# An antibody Fv against a UBP-type domain

## The covered surface

The surface covered by the binder lay mostly in loops near the C-terminus of a UBP-type domain-containing protein from the Terrabacteria group. It also took in a short helical stretch and loops from earlier in the sequence. Every structure and binding outcome described here was computed, and none was measured.

Target sequence: MRYDATVIDPTVPPSGTGCVECDEVGGWWLHLRRCASCGHIGCCDNSPAQHATAHAAVTGHPVIRSFEPGEDWFWDYRTDSFMHGPPLAPPLHHPLDQPVPGPRGRVPADWRSRLNP

Starting Fv: VH: DVQLQESGPSLVKPSQTLSLTCSVTGDLNRKDFLSWIRKFPGNRLEYMGYVFGKVDIYYNPSLKSRISITRDTSKNQYYLDLNSVTTEDTATYYCANDPKSYWGQGTLVTVSA VL: DIVLTQSPATLSVTPGNSVSLSCRASQSVESSLHWYQQKSHESPRLLIKFASTLASGIPSRFSGSGSGTDFTLSINSVETEDFGMYFCQQDWGIIPTFGGGTKLEIK

Structure prediction before any mutation:
């Protein structure tokens, strides 16, 4: 598959199984996104903190991939649209037993009321 | 206040698609969920799926291959399509704005030949 | 899939007596467990949210308790208007689920 190697590095593994910034500050997430350039794992725009979008803004890395099981779509912040991308270095999703929303122990009972639309 | 009202056919034949509309009056909170829930004869409730915000839609896995929830934000309407119905899909169908807040009055849909 | 099991399926009670209805979850739902009443030909009505918080406009004879997997709805001094179906519902998981219901009927 052709891809833009200036913004996608398929050899870089994900940074971990949870949102980097949420883990640092004790936050929680709905879904996870993976930076296609550096492997940063951040929380999605529906999550309280929207760390994946903040990461893209700070670093200029414009492409993410879903880090959810069963999903393989990419998103391009430059065009605000879905795109296809090459296979990335494994793992391709967070562990199947990791809760959504997550992580275990930090999700409030009223989490649905705290999401961003 | 928010008001919800379901509309659509009351009789659908087996193998057809059941299509319902939820019309919303009033302002939904941006964090509100619009849900489809059904009640079978015998009083069992099933959460079919919901839409959150502008783009996020979630389906009950038991219905995943047959269900579609869509919306028209200009009309403030939400739509349920359930494909390939059988008599076991006979139920009263509700839309709800986060079931902890507002429910529609419900509409009975009978599936029979 | 989080299964909620309600018991008993039917509960007969004389008005003025108190009752408790049980809801058990197949896995922890924390406190994200809510109780609804549904009378014939009506939409469900929220009674208790988040295990123990009384919903607006609901009489104080209703109360809820529990967390994790075991939950109880209590009705102190049942009134004739209380007869009908009672459902528990969890929204801890990404897809909410309902219990099978308890029918409260006059003895």
């Amino acid at each position: 598959m052709r891809y833009d190697a200036t913004v996608i590095d398929p050899t870089v593994p994900p940074s971990g199984t949870g949102c980097v910034e949420c883990d640092e500050v004790g936050g929680w997430w709905l879904h996870l996104r993976r930076c296609a350039s550096c492997g940063h794992i951040g929380c999605c725009d529906n999550s309280p903190a929207q760390h994946a979008t903040a990461h893209a803004a700070v670093t200029g890395h414009p492409v993410i991939r879903s880090f959810e099981p069963g999903e393989d779509w990419f998103w391009d912040y430059r065009t605000d649209s879905f795109m296809h991308g090459p296979p990335l270095a494994p793992p391709l999703h967070h562990p199947l037993d990791q809760p959504v929303p997550g992580p275990r122990g930090r999700v409030p009972a009223d989490w649905r009321s705290r999401l961003n639309p | 206040d928010v008001q919800l009202q379901e509309s659509g056919p009351s009789l659908v034949k087996p193998s057809q698609t059941l299509s319902l509309t939820c019309s919303v009056t009033g302002d939904l909170n941006r964090k509100d969920f619009l849900s489809w829930i059904r009640k079978f004869p015998g009083n069992r409730l099933e959460y079919m799926g919901y839409v959150f915000g502008k783009v996020d839609i979630y389906y009950n896995p038991s219905l995943k291959s047959r269900i579609s929830i869509t919306r028209d934000t200009s009309k403030n309407q939400y739509y349920l399509d359930l494909n390939s119905v059988t008599t076991e899909d006979t139920a009263t169908y509700y839309c709800a704005n986060d079931p902890k807040s507002y429910w529609g009055q419900g509409t009975l849909v009978t599936v029979s030949a | 899939d989080i299964v909620l099991t309600q018991s008993p399926a039917t509960l007969s009670v004389t008005p003025g007596n108190s009752v408790s209805l049980s809801c058990r979850a197949s896995q922890s739902v924390e406190s994200s467990l809510h109780w609804y009443q549904q009378k014939s030909h009506e939409s469900p009505r929220l009674l208790i949210k988040f295990a123990s918080t009384l919903a607006s406009g609901i009489p104080s004879r209703f109360s809820g308790s529990g967390s994790g997997t075991d939950f109880t709805l209590s009705i102190n001094s049942v009134e004739t208007e209380d007869f009908g179906m009672y459902f528990c519902q969890q929204d801890w998981g990404i897809i909410p689920t309902f219990g099978g219901g308890t029918k409260l009927e006059i003895k």

Numbering runs sequentially along each chain rather than by an antibody scheme. Binder residues are labelled heavy-chain or light-chain, and all others belong to the target.

Initially, the target's Arg112 lay between heavy-chain Phe33 and Tyr50 and the light-chain CDR3. The heavy chain also covered the tail, Leu115 to Pro117, and reached His31 and Asn46, while the light chain covered Val107 and Ala109 to Trp111. Each step mutated the running best and was compared with it.

## Around Arg112

The first step combined heavy-chain F33N and D56E. The phenylalanine had packed against Arg112, and the aspartate had hydrogen-bonded to Asn46. Predicted binding after these mutations was reduced. The asparagine hardly reached Arg112, and the glutamate touched Asn46 without the hydrogen bond, so either loss could have been responsible.

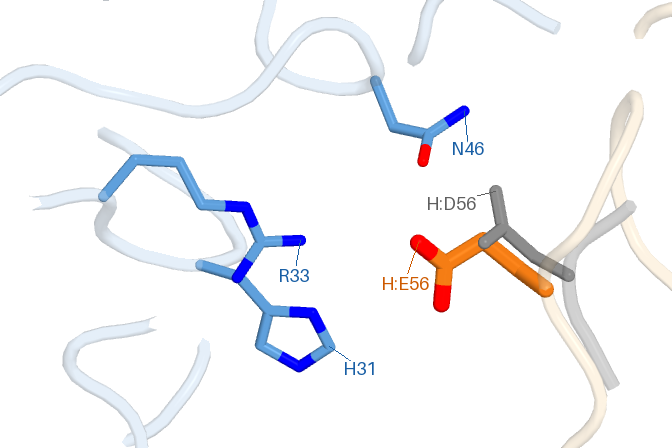
Heavy-chain D56E near His31, Arg33 and Asn46, with the old side chain gray, the new one orange and target residues blue. These views use one predicted model apiece and draw its polar contacts as dashes; the description keeps to bonds found in a majority of the models.

The second step paired heavy-chain Y58Q with light-chain D91S. The tyrosine had rested on His31, while the aspartate had packed against Arg112 and bonded to it through the backbone. Once mutated, the binder was predicted to grip far more tightly, and it became the running best. The glutamine only grazed His31, the serine kept just the backbone bond, and heavy-chain Tyr50 lost its hydrogen bond to Arg112. These thinner contacts did not explain the gain.

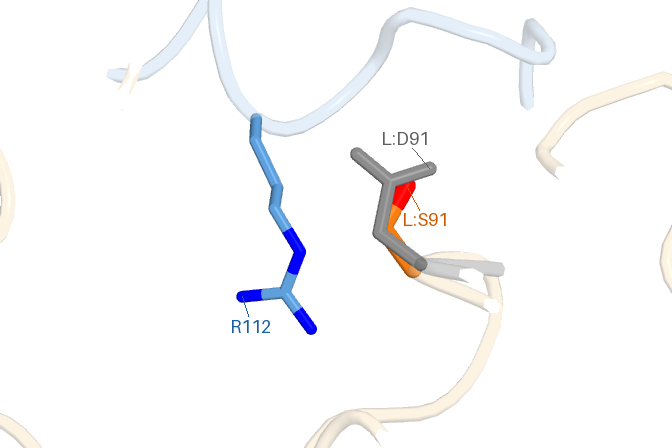
Light-chain D91S beside Arg112.

The third step made light-chain I94A, I95L and P96A, whose original residues had respectively formed a backbone bond to Arg112, brushed it and packed against it. The variant's computed affinity decreased sharply. The pose shifted, bringing light-chain Ala94 against Val100 and Trp111, while the other two positions lost steady contact and heavy-chain Arg30 and Lys31 left Pro117. Removing a rigid proline and a branched side chain may have reshaped the loop.

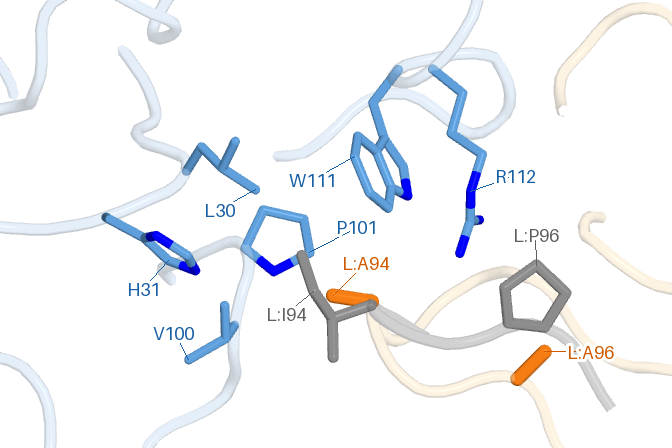
Light-chain I94A and P96A with Val100, Trp111 and Arg112.

The fourth step introduced heavy-chain F33Y and Y50Q, where the phenylalanine had packed on Arg112 and the tyrosine now scarcely met it. The pair was expected to weaken the complex. The new tyrosine kept the packing and the glutamine hydrogen-bonded to Arg112, but heavy-chain Phe52 traded Asn116 and Pro117 for Leu30, Asn46 and Trp111. Heavy-chain Lys31 also left Pro117, suggesting that a looser hold on the tail outweighed the new bond.

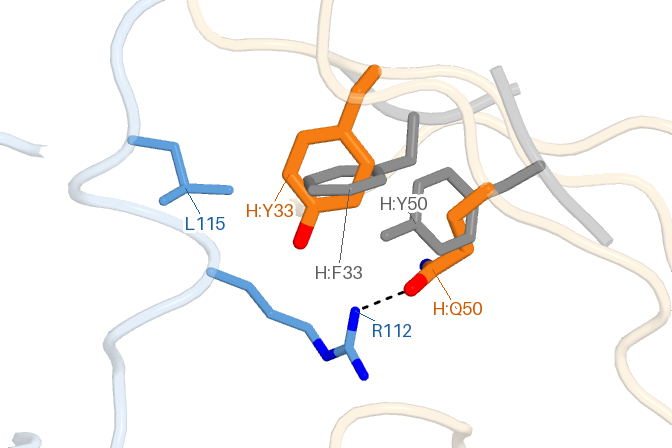
Heavy-chain F33Y and Y50Q near Arg112 and Leu115.

## The edges at Ala109 and Pro117

The fifth step made light-chain S28G and S31P. The former serine had no stable target contact, and the latter only skimmed Ala109. With these introduced, the modelled complex was much weaker. No reliable pose emerged. Glycine adds backbone freedom and proline restricts it, so the pair may have distorted the loop in which light-chain Ser32 bonded to Ala109.

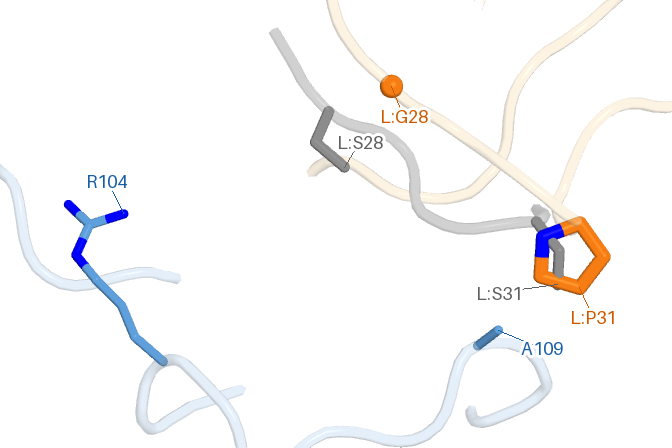
Light-chain S31P and S28G near Arg104 and Ala109.

The sixth step combined heavy-chain K31I and F52Y. The lysine had lain against Pro117, and the phenylalanine across Leu115, Asn116 and Pro117. Binding was predicted to decline. The tyrosine kept those contacts, reached Asn46 and hydrogen-bonded to the Leu115 backbone, but the isoleucine and heavy-chain Arg30 both fell away from Pro117. That uncovering may have cost more than the hydroxyl returned.

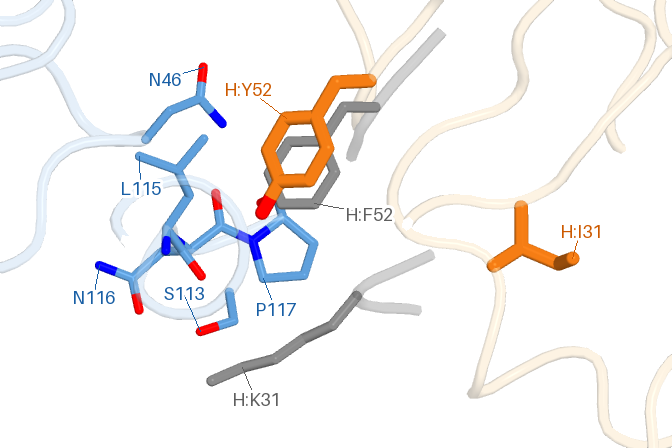
Heavy-chain F52Y and K31I with Asn46, Leu115, Asn116 and Pro117.

## The Leu30–His31 patch and its neighbours

The seventh step brought together heavy-chain D56F and light-chain S91D and G93T. The aspartate was by then only loosely near Leu30, His31 and Asn46, and both light-chain residues made backbone bonds to Arg112. The resulting binder was expected to hold the target more tightly and became the running best. The phenylalanine packed on all three patch residues, and the threonine kept its backbone bond. Restored light-chain Asp91 formed a salt bridge with Arg112, and heavy-chain Tyr50 regained its hydrogen bond. Ring packing and charge pairing were both plausible contributors.

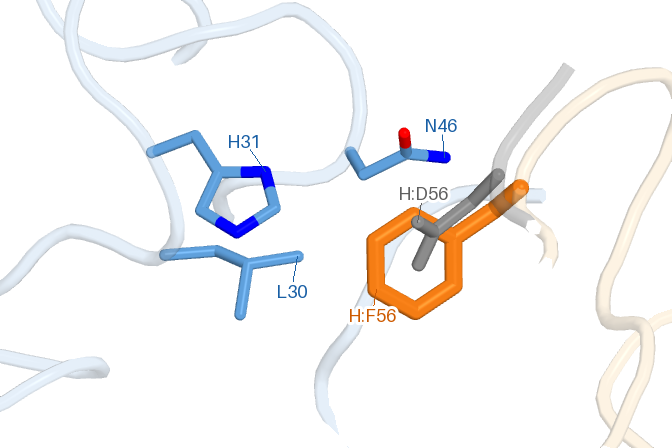
Heavy-chain D56F with Leu30, His31 and Asn46.

The eighth step made heavy-chain F52T and F56I, replacing the rings that covered the tail and the Leu30–His31 patch. Predicted affinity fell steeply. The threonine had no lasting contact, the isoleucine retained only Asn46, and the salt bridge to Arg112 disappeared. Shorter, branched side chains apparently could not span these surfaces.

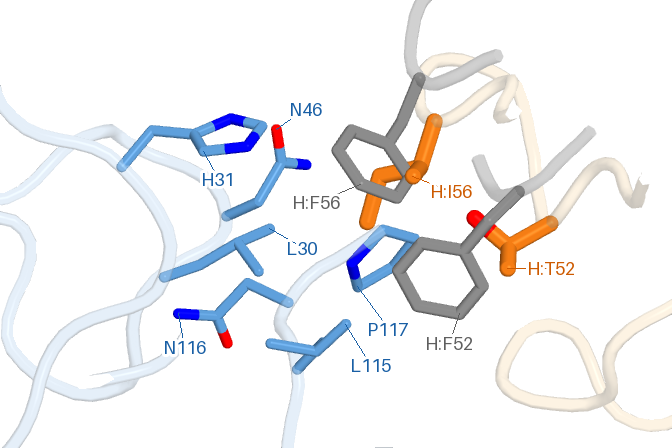
Heavy-chain F56I and F52T with Leu30, His31, Asn46 and Leu115 to Pro117.

The ninth step paired heavy-chain K31R with light-chain I94F. The lysine had touched Pro117, while the isoleucine now packed on Val100 besides its backbone bond to Arg112. These mutations were expected to weaken the complex. The arginine exchanged Pro117 for a hydrogen bond to the Leu115 backbone, and the phenylalanine added Leu30. The salt bridge was lost, however, perhaps because the larger ring disturbed its loop.

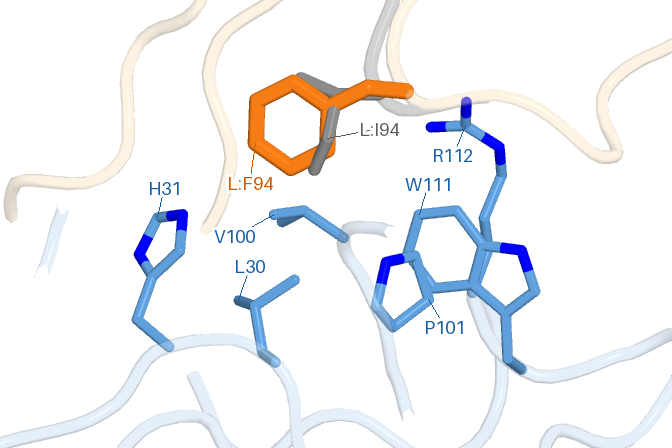
Light-chain I94F with Leu30, Val100 and Arg112.

## The tail and Arg112

The tenth step combined heavy-chain F52T, at the ring lying across the tail, with light-chain D91S, at the salt bridge to Arg112. The computed complex was far weaker. The threonine just brushed Pro117, the serine kept only its backbone bond, and heavy-chain Phe56 swapped His31 for Leu115. Because this serine had accompanied a large gain in the second step, the missing ring was the likelier cause, although the background differed.

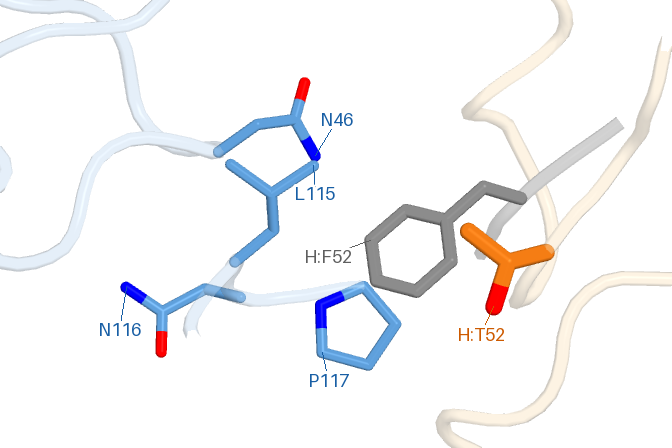
Heavy-chain F52T near Leu115, Asn116 and Pro117.

The eleventh step made heavy-chain R30F and F33I, whose original residues had packed on Pro117 and Arg112 respectively. Modelled binding was reduced. Both replacements kept their partners, so the contacts offered no explanation, though isoleucine lacks the flat face that an aromatic ring can present to arginine.

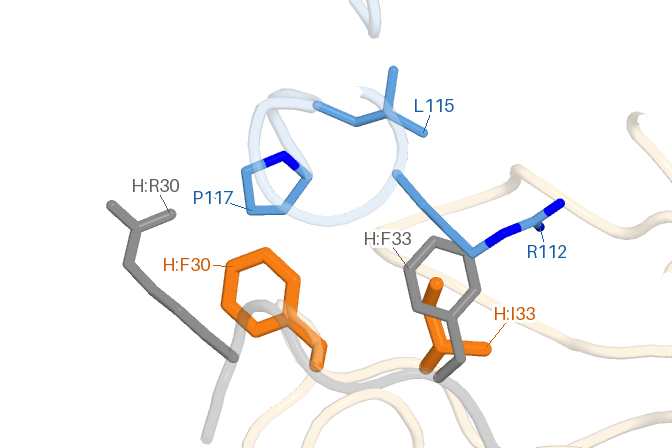
Heavy-chain F33I and R30F with Arg112, Leu115 and Pro117.

## Val100 and the surrounding loops

The twelfth step introduced heavy-chain Y50D and light-chain I94Y. The tyrosine had hydrogen-bonded to Arg112, and the isoleucine had rested on Val100. The binder was then predicted to grip more loosely. Despite its complementary charge, the aspartate hardly contacted Arg112, and the existing salt bridge was lost. The new tyrosine reached Leu30 and hydrogen-bonded to His31, which apparently did not compensate.

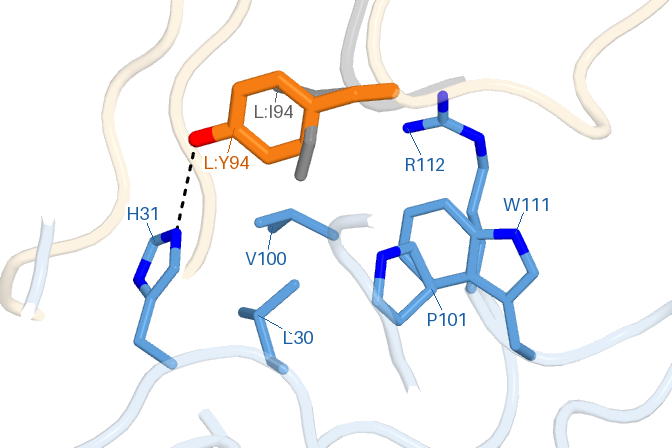
Light-chain I94Y with Leu30, His31, Val100 and Arg112.

The thirteenth step paired heavy-chain F52Y with light-chain I94A, altering the residues that covered the tail and Val100. The variant's predicted affinity dropped greatly. The tyrosine preserved the tail packing and again bonded to the Leu115 backbone, whereas the alanine no longer reached Val100. That lost hydrophobic contact was a likely cost, though a penalty from the hydroxyl could not be excluded.

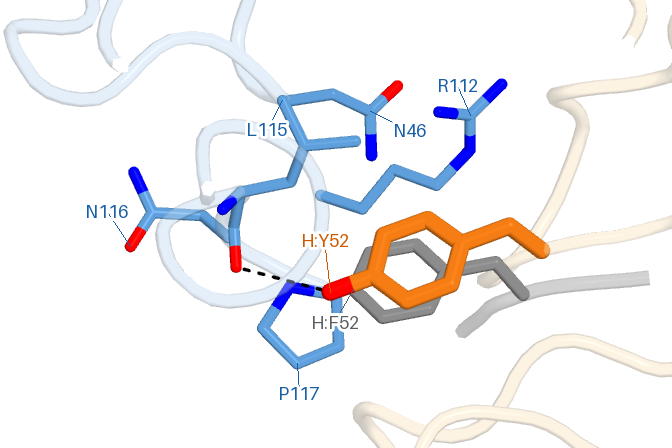
Heavy-chain F52Y with Leu115, Asn116 and Pro117.

The fourteenth step made heavy-chain F56G and light-chain I94F. The phenylalanine had covered Leu30, His31 and Asn46, and the isoleucine Val100. This combination was expected to weaken the complex considerably. The glycine made no steady contact, and heavy-chain Tyr50 lost its bond to Arg112. The new light-chain ring spread onto Leu30 and His31 but seemingly could not substitute for the heavy-chain one.

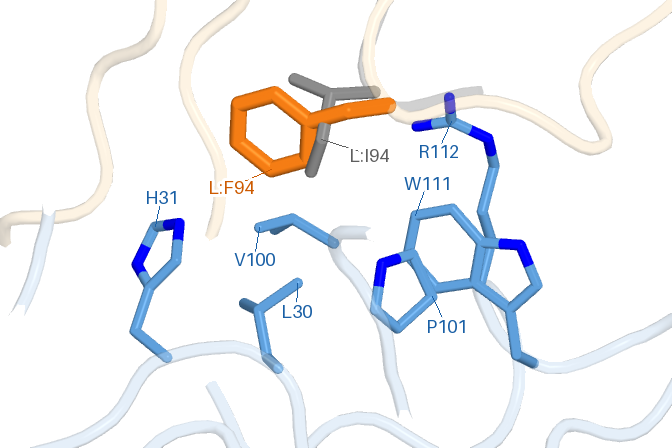
Light-chain I94F with Leu30, His31 and Val100.

The fifteenth step combined heavy-chain F56Y, on the Leu30–His31 patch, with light-chain S31L, where the serine had lightly touched Ala109. The predicted complex was tighter, and this variant became the running best. The tyrosine retained the ring's packing and added a hydrogen bond to His31, while the leucine remained peripheral. The new bond was the more evident explanation, although neither mutation was tested alone.

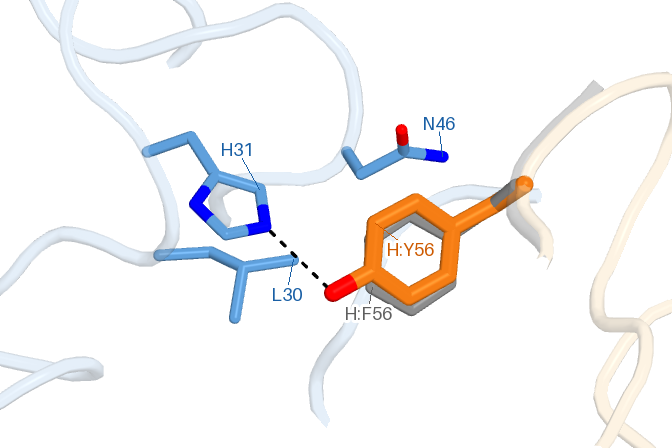
Heavy-chain F56Y with Leu30, His31 and Asn46.

The sixteenth step made heavy-chain F33D and light-chain I94Y, replacing residues packed on Arg112 and Val100 respectively. Computed binding was greatly reduced. No dependable pose was found. Since the same tyrosine had permitted a pose in the twelfth step, suspicion fell mainly on the exchange of a ring for a small, charged side chain.

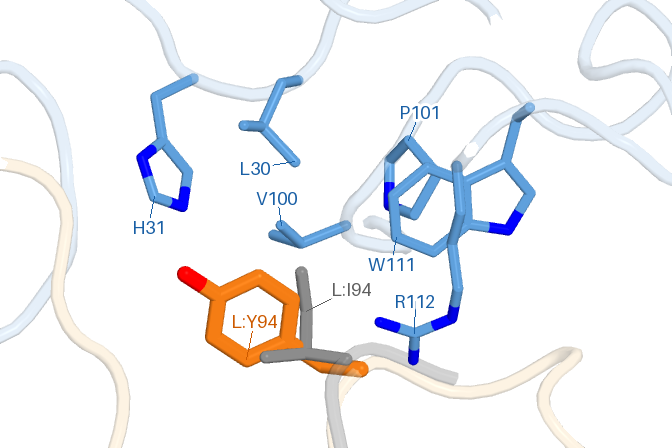
Light-chain I94Y near His31, Val100 and Arg112.

## The interface as a whole

The best design overall came from the fifteenth step. It carried heavy-chain D56Y and Y58Q and light-chain S31L and G93T, with light-chain Asp91 restored. Its interface was modelled with confidence, and it was predicted to bind far better than the starting Fv.

Final Fv: VH: DVQLQESGPSLVKPSQTLSLTCSVTGDLNRKDFLSWIRKFPGNRLEYMGYVFGKVYIQYNPSLKSRISITRDTSKNQYYLDLNSVTTEDTATYYCANDPKSYWGQGTLVTVSA VL: DIVLTQSPATLSVTPGNSVSLSCRASQSVELSLHWYQQKSHESPRLLIKFASTLASGIPSRFSGSGSGTDFTLSINSVETEDFGMYFCQQDWTIIPTFGGGTKLEIK

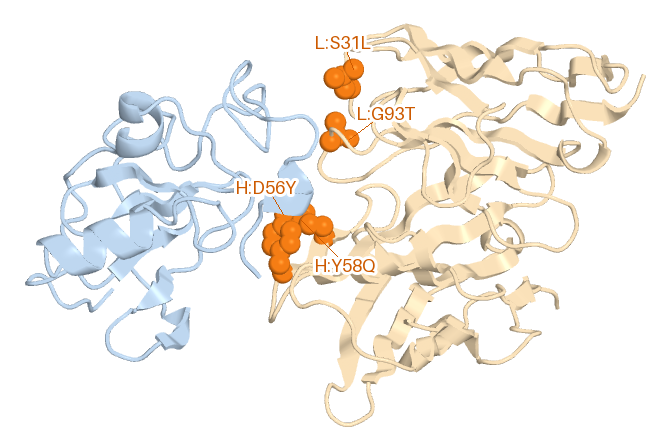
The final complex, with the target pale blue, the binder pale orange and side chains differing from the start as orange spheres.

The predictions favored enclosing Arg112 with a ring at heavy-chain Phe33, a hydrogen bond from heavy-chain Tyr50, and the backbone bonds, Asp91 salt bridge and Pro96 packing of the light-chain CDR3. They favored aromatic cover on either side: heavy-chain Phe52 over the tail, supported by heavy-chain Arg30 and Lys31, and heavy-chain Tyr56 over Leu30, His31 and Asn46. Val100 appeared best served by the medium-sized hydrophobe at light-chain Ile94. Light-chain Ser32, Phe50 and Trp92 contacted the stretch from Val107 to Trp111 but were never varied.

Because mutations always came in groups, the cautions are inferences. The predictions argued against replacing the heavy-chain rings at 33, 52 and 56 with smaller side chains, shrinking or enlarging light-chain Ile94, and putting glycine and proline together into the light-chain CDR1. They also disfavored variants that gained a hydrogen bond while giving up packing on the tail.